The target was a PAS domain-containing protein from Denitrovibrio, possibly a single domain of it: MDDVCGAMVQMDLDGRIISWNQSAENILGFKEEEVLGINGVQNIFVNNVGDEDMLDVAKTGEVYYSFESYVRNSNGEMQPVALVTSPISDEEGTVTGVTILISNILLI

The starting binder was a nanobody (VHH): QVQLQESGGGLVQAGGSLRLSCAASGSITSFDLMGWYRQAPGKEREFVATILNEEIIFYADSVKGRFTISRDNAKNTVYLQMNSLKPEDTAVYYCAVTRRGIVSSAGSVDYWGQGTQVTVSS

A model of the two together, with the target as the first chain:
């Protein structure tokens, strides 16, 4: 996963944000220092009707894609995005978190 | 609704190459995952590869290094370049579009093509 065209966020399995790249700041408006340690599932990556829980899917080792997810931006607005959620594993193969790739659907 | 038409299947000797194409029409967008699954006789449909764009591509372990998926958004067409083909690659290959779900799961597929036969002789 590279930073060329998309936002990248990492969270632990409790949903707390552990990294937030520059593209995530540009697309969603939060600086990394404002969001590190905050629960991303409760505040930013709120569940949408019809979506499976991204943390639960990641715990099984699977990658999840969603075209029409909504995330809360720094203005408090629900912003439509595409998400790719990938598990983060330790050396033993145990899932410890998730990487989320975010694409802003509103870009023309 | 999305319609998918595969082409490029055929008979090839082991070690050879084939290139599959799938043209999509209808309400397809650049935010739809496009990919390939295959079904050998007596087996379930299995994931081969899927692509969103040049930066977001997933392959089944059994085809990594031998198969390359690519996409032309201007033509709404996905391609599967299959090199170093083996008899175990023999299957009907299905084009697939997924909008939501586990990327390697046939159960997540929203639209299927009709399939194209690939036969690899020893």
């Amino acid at each position: 996963m590279d930073d060329v065209c998309g936002a990248m966020v990492q969270m632990d399995l409790d949903g707390r944000i552990i990294s937030w790249n520059q593209s995530a700041e540009n697309i969603l408006g939060f600086k990394e220092e404002e969001v590190l340690g905050i629960n991303g599932v409760q505040n930013i990556f709120v569940n949408n009707v019809g979506d499976e829980d991204m943390l639960d899917v990641a715990k099984t080792g699977e990658v999840y894609y969603s075209f029409e997810s909504y995330v809360r931006n720094s203005n408090g607005e629900m912003q439509p995005v595409a998400l790719v959620t990938s598990p983060i594993s330790d050396e033993e193969g145990t899932v410890t978190g998730v990487t989320i790739l975010i694409s802003n659907i509103l870009l023309i | 609704q999305v319609q998918l038409q595969e082409s490029g299947g055929g008979l090839v000797q082991a070690g050879g190459s084939l290139r599959l194409s799938c043209a999509a029409s209808g309400s397809i967008t650049s935010f739809d995952l496009m990919g390939w699954y295959r079904q050998a006789p007596g087996k379930e449909r299995e994931f081969v590869a899927t692509i969103l764009n040049e930066e977001i591509i997933f392959y089944a372990d059994s085809v990594k290094g031998r198969f390359t998926i690519s996409r032309d958004n201007a033509k709404n067409t996905v391609y599967l370049q299959m090199n170093s083909l083996k008899p175990e690659d023999t299957a009907v290959y299905y084009c697939a579009v997924t909008r939501r779900g586990i990327v390697s799961s046939a159960g997540s597929v929203d639209y299927w093509g009709q399939g194209t036969q690939v036969t690899v002789s020893s």

The site centered on target strand residues Y64 to S69 and the preceding loop. In the binder's CDR3, R99, G101 and V103 formed backbone-to-backbone hydrogen bonds with target F67, Y65 and V63, much as neighboring strands do in a sheet. CDR1 and CDR2 covered nearby hydrophobic side chains. Residues are numbered sequentially along each chain, not by an antibody scheme.

Binding was never measured; all structures and outcomes here came from computational prediction. Each variant was compared with the template, the best design up to that point.

## Variant 1: E55Y+I56N

E55Y+I56N, both in CDR2, was predicted to bind more tightly and became the template. Glutamate had only grazed target D2, V4 and C5, whereas tyrosine lay against V4 and C5 and hydrogen-bonded to the V4 backbone. Asparagine retained isoleucine's contact with target V84. The tyrosine's contacts plausibly explained the gain, though neither swap was tested alone.

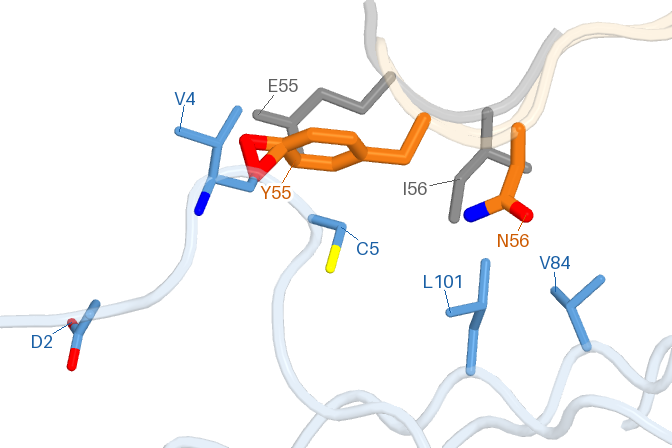
E55Y+I56N near target D2, V4, C5, V84 and L101, with old side chains gray, new ones orange and target residues blue. Only one of the repeated predictions is pictured each time, with dashes for its possible hydrogen bonds; the discussion ignores those that don't recur across predictions.

## Variant 2: F31L+Y55N

F31L+Y55N was computed to be unfavorable. In CDR1, phenylalanine had nestled against target F67, A82 and I105; the smaller leucine kept the backbone hydrogen bond to target Y65 but packed only against I105. Binder N55 scarcely reached target V4 and C5. New packing between binder R99 and target F67 apparently could not compensate.

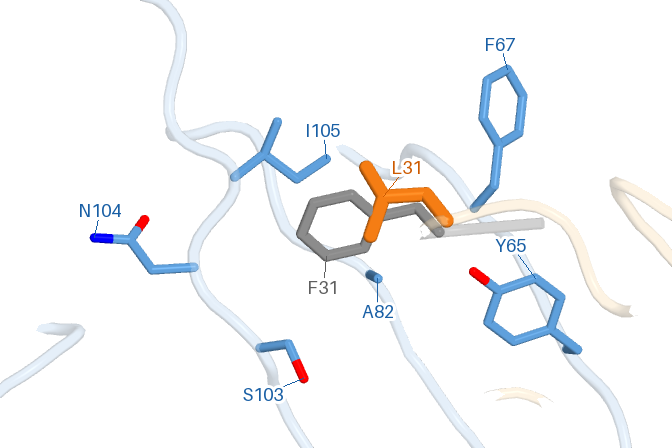
F31L beside target Y65, F67, A82 and I105.

## Variant 3: T29V+F31Q

With T29V+F31Q in CDR1, predicted binding was weaker. Valine reached target F67 and I108, where threonine had made no lasting contact. Glutamine kept target F67 and hydrogen-bonded to the L106 backbone, but left A82 and I105. Binder Y55 also lost its contacts, so the losses probably outweighed the additions.

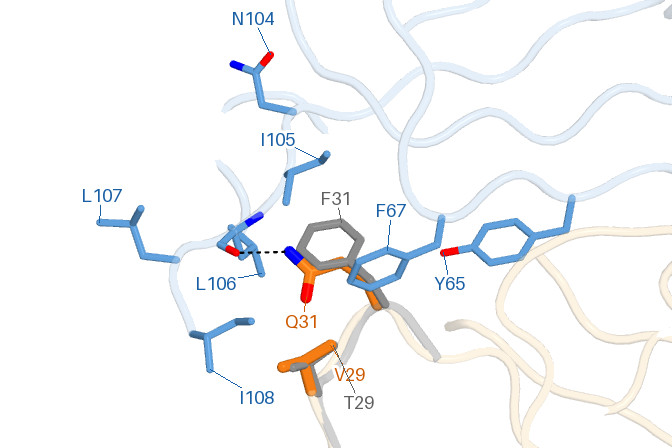
T29V+F31Q beside target F67, I105, L106 and I108.

## Variant 4: N56D+T98V

The N56D+T98V variant was predicted to bind more weakly. Aspartate only brushed target V84, where asparagine had packed, perhaps because a charge suited that hydrophobic patch poorly. CDR3 position 98 stayed at the fringe of target Y65, and binder V103 lost its packing against that ring.

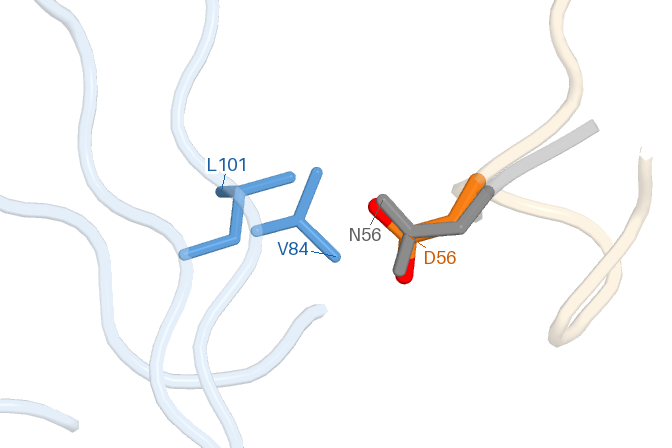
N56D with target V84 and L101.

## Variant 5: Y55M+R99M

Y55M+R99M came out unfavorable in the computation. Binder M99 preserved the backbone pairing with target F67, which needed no particular side chain. Binder M55 lost tyrosine's packing and hydrogen bond and merely grazed target C5, making it the likelier cause.

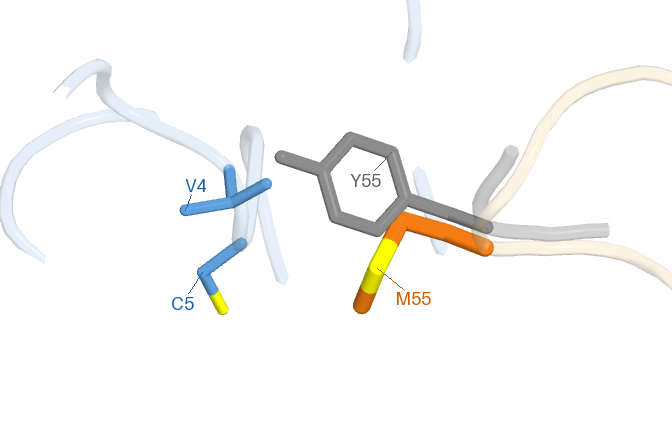
Y55M with target V4 and C5.

## Variant 6: L33R+R100K

L33R+R100K was predicted to bind far more weakly, and the binder could not be placed reliably. In the template, L33 of CDR1 rested on target Y65, while R100 of CDR3 formed a salt bridge with target D51 and a hydrogen bond to S66. Burying a charge at position 33 may have been costly, and lysine lacked arginine's broad hydrogen-bonding group.

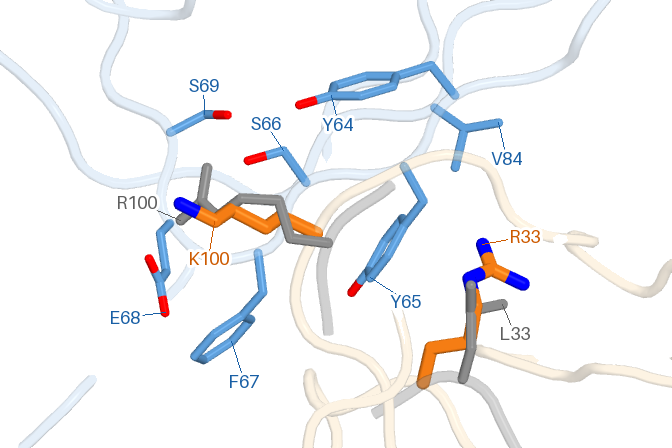
L33R+R100K near target Y64 through S69 and V84.

## Variant 7: L33N+L52Y

The swaps L33N+L52Y were computed to be strongly unfavorable. Both leucines, from CDR1 and CDR2, had pressed against target Y65. No dependable arrangement emerged, but making one polar and the other bulkier could have spoiled the fit around that ring.

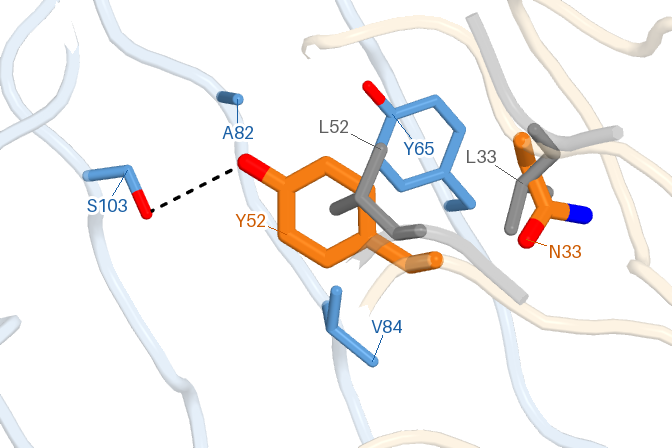
L33N+L52Y near target Y65, A82, V84 and S103.

## Variant 8: L52N+F58Y

Much weaker binding was predicted for L52N+F58Y. These CDR2 positions had covered target Y65 and V63, respectively. Both swaps put polar groups at hydrophobic contacts, where shedding water is expensive, although the modelled complex was too uncertain to confirm that explanation.

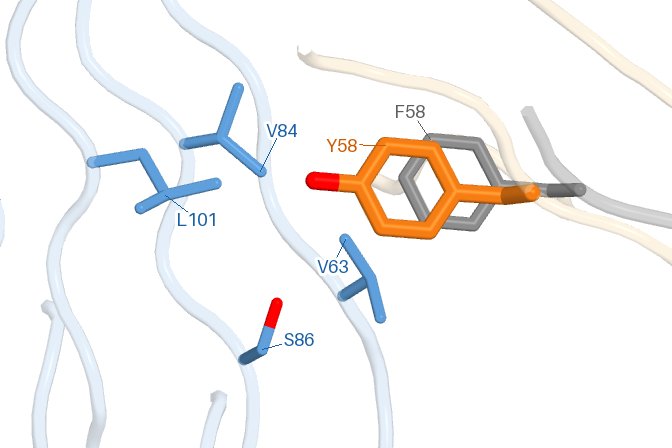
F58Y with target V63, V84, S86 and L101.

## Variant 9: L33F+G101L

L33F+G101L was computed to be highly unfavorable, leaving the binder's position unresolved. Binder G101 had paired with the backbone of target Y65, while binder L33 touched the same residue. Glycine has no side chain, so leucine may have crowded the pairing, as might the larger ring at 33.

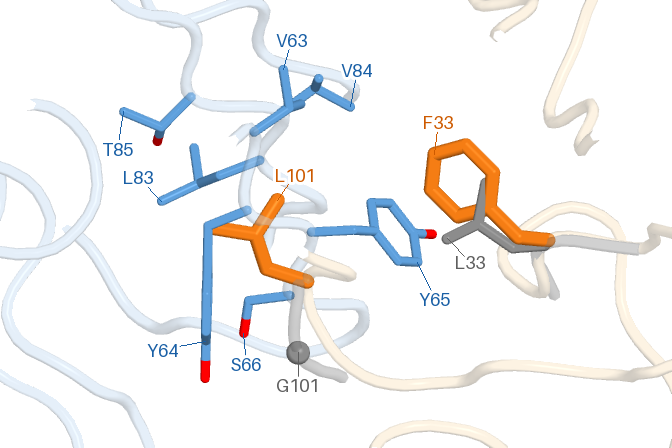
L33F+G101L laid onto the template's pose, near target V63 through S66 and V84.

## Variant 10: L33I+N56H

For L33I+N56H, the prediction was weaker binding. Isoleucine still met target Y65, and histidine kept target V84 while adding L101. Binder Y55, however, lost its hydrogen bond to target V4. The contacts at the swapped positions did not themselves explain the decline.

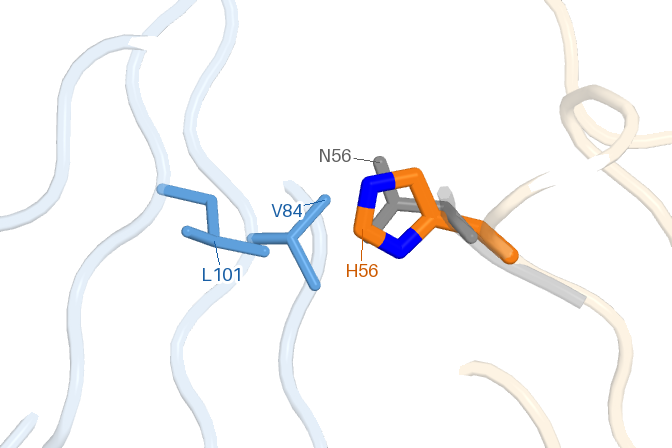
N56H with target V84 and L101.

## Variant 11: Y55M+R100S

Y55M+R100S was predicted to bind more weakly. Serine hydrogen-bonded to the target F67 backbone but gave up arginine's links to D51 and S66, and binder R99 lost its backbone pairing. Methionine retained only packing against target V4. A short, neutral residue seemed a poor substitute beside D51, though either swap could have contributed.

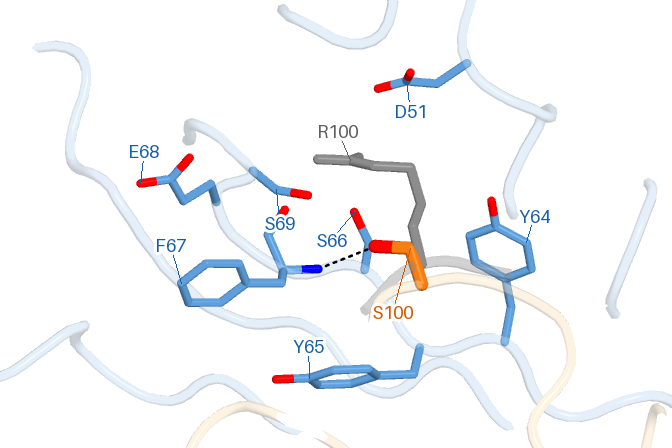
R100S near target D51, S66 and F67.

## Variant 12: Y55I+G101I

The computed effect of Y55I+G101I was very unfavorable, with no trustworthy placement of the binder. The first swap removed the side chain that had hydrogen-bonded to target V4. The second put a branched side chain where glycine had paired with target Y65, possibly forcing the backbones apart.

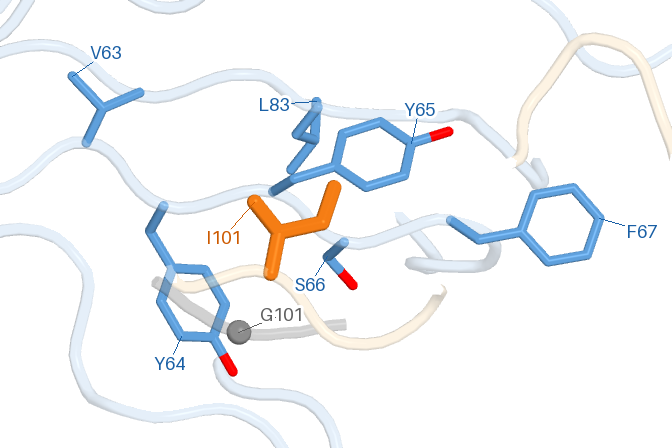
G101I laid onto the template's pose, near target V63 through F67.

## Variant 13: Y55E+I102R

Y55E+I102R was predicted to bind more tightly and became the template. In CDR3, isoleucine had lain against target V57 and E62. Arginine kept those contacts, added target Y64 and formed salt bridges with E52 and E62, its long stem and charged tip suiting a hydrophobic patch edged with acids.

This probably outweighed the losses: binder position 55, glutamate again, only skimmed target V4 and G6, and binder S104 lost its hydrogen bond to target E62.

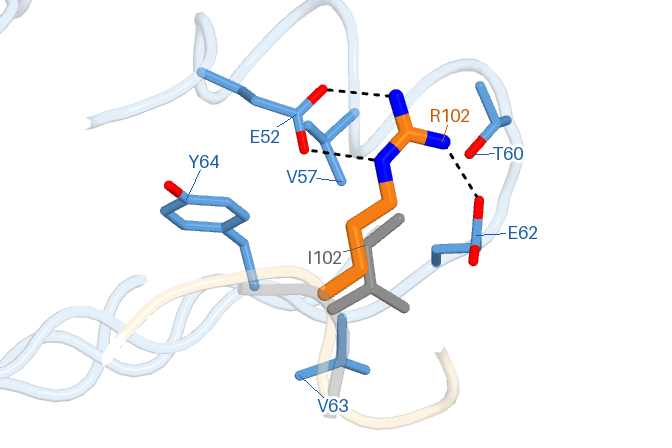
I102R among target E52, V57, E62 and Y64.

## Variant 14: R100W+G101Y

R100W+G101Y was predicted to bind much more weakly, and its contacts could not be assigned. In the template, binder R100 engaged target G50, D51, S66 and F67, while G101 paired with target Y65. The adjacent aromatic swaps removed a positive charge and probably obstructed the strand.

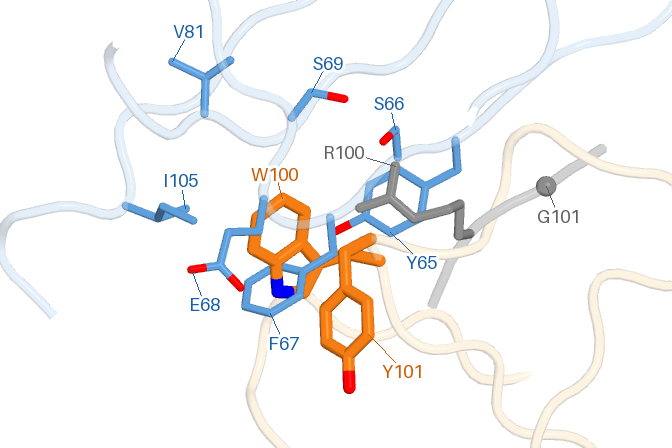
R100W+G101Y laid onto the template's pose, near target Y65 through S69.

## Variant 15: F31R+T98E

The pair F31R+T98E was computed to be strongly unfavorable and gave no reliable complex. Binder F31 had sat against target F67, A82 and I105, and T98 had lightly touched target Y65. Charges likely fitted these largely nonpolar surroundings badly.

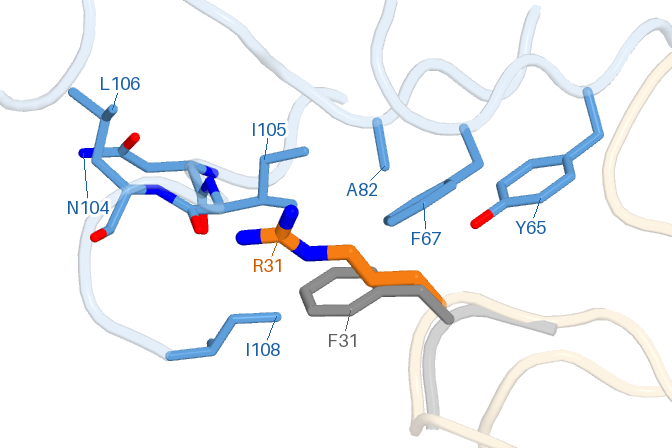
F31R laid onto the template's pose, near target Y65, F67, A82 and I105.

## Variant 16: F31I+N56L

Predicted binding weakened with F31I+N56L. Isoleucine held target F67 and I105 but missed A82, and leucine, despite being hydrophobic, touched target V84 less than asparagine had. Binder R99 gained packing against target F67, while a hydrogen bond from binder R100 shifted from the F67 backbone to that of E68. Looser packing at the swapped positions was a plausible cause.

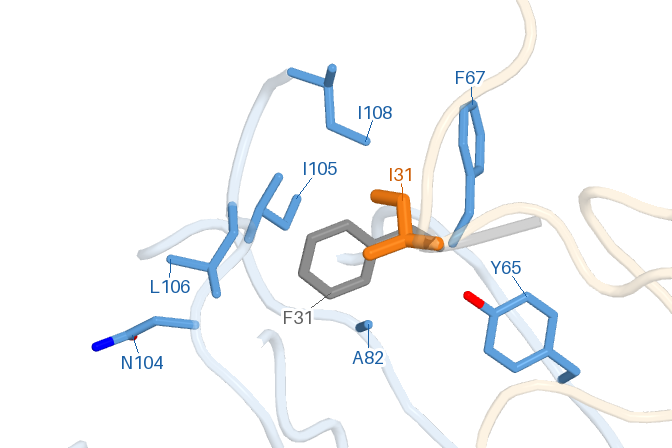
F31I beside target Y65, F67, A82 and I105.

## Variant 17: L52I+S104I

L52I+S104I was predicted to bind far more weakly, with no clear docking arrangement. Binder L52 had leaned on target Y65, and S104 in CDR3 had just reached target E62. Altered branching at 52 or added bulk at 104 may have mattered, but those contacts did not readily explain so large a loss.

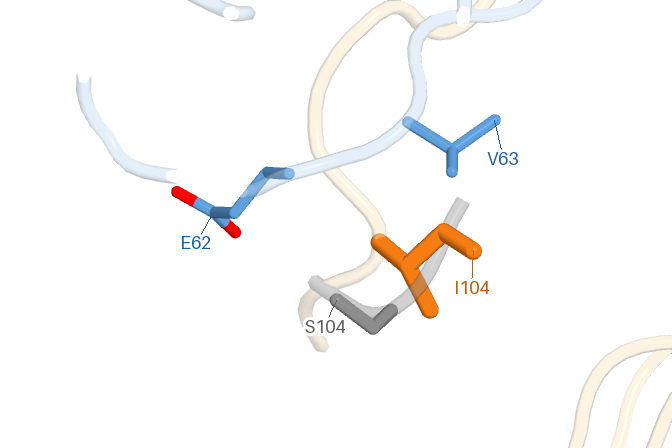
S104I laid onto the template's pose, near target E62 and V63.

## The final design

Variant 13 was the best overall and was predicted to bind more tightly than the start. Because position 55 had reverted, it carried only I56N+I102R.

Its sequence was: QVQLQESGGGLVQAGGSLRLSCAASGSITSFDLMGWYRQAPGKEREFVATILNEENIFYADSVKGRFTISRDNAKNTVYLQMNSLKPEDTAVYYCAVTRRGRVSSAGSVDYWGQGTQVTVSS

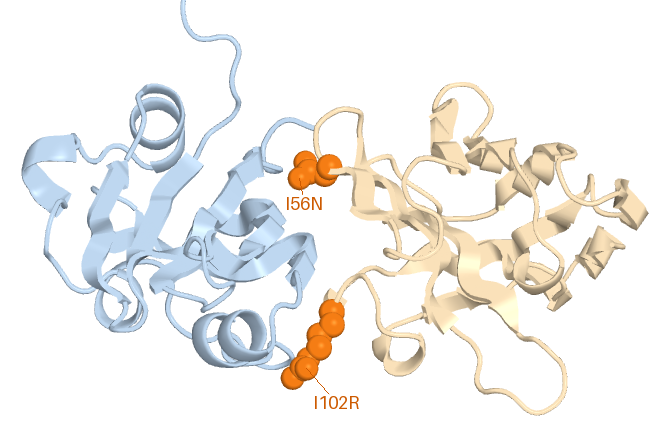
The final complex, with the target pale blue, the binder pale orange and the side chains changed by I56N+I102R as orange spheres.

## What the target wanted

The predictions favored a CDR3 whose residues 99, 101 and 103 paired with the backbone of target F67, Y65 and V63. They favored glycine at 101, flanked by arginines: R100 facing target D51, and R102 reaching target E52 and E62.

Around this core, the preferred binder had an aromatic F31 against target F67, A82 and I105, leucines at 33 and 52 against target Y65, and hydrophobic F58 and V103 against target V63. Small, neutral asparagine suited position 56. Tyrosine at 55 appeared useful but was dispensable alongside R102.

Since all swaps came in pairs, these individual preferences remained inferences. The predictions argued most strongly against bulk at 101, replacing L52, or putting polar or aromatic residues at 33, where isoleucine accompanied a milder loss. They also disfavored giving up the ring of F31 or the arginine at 100.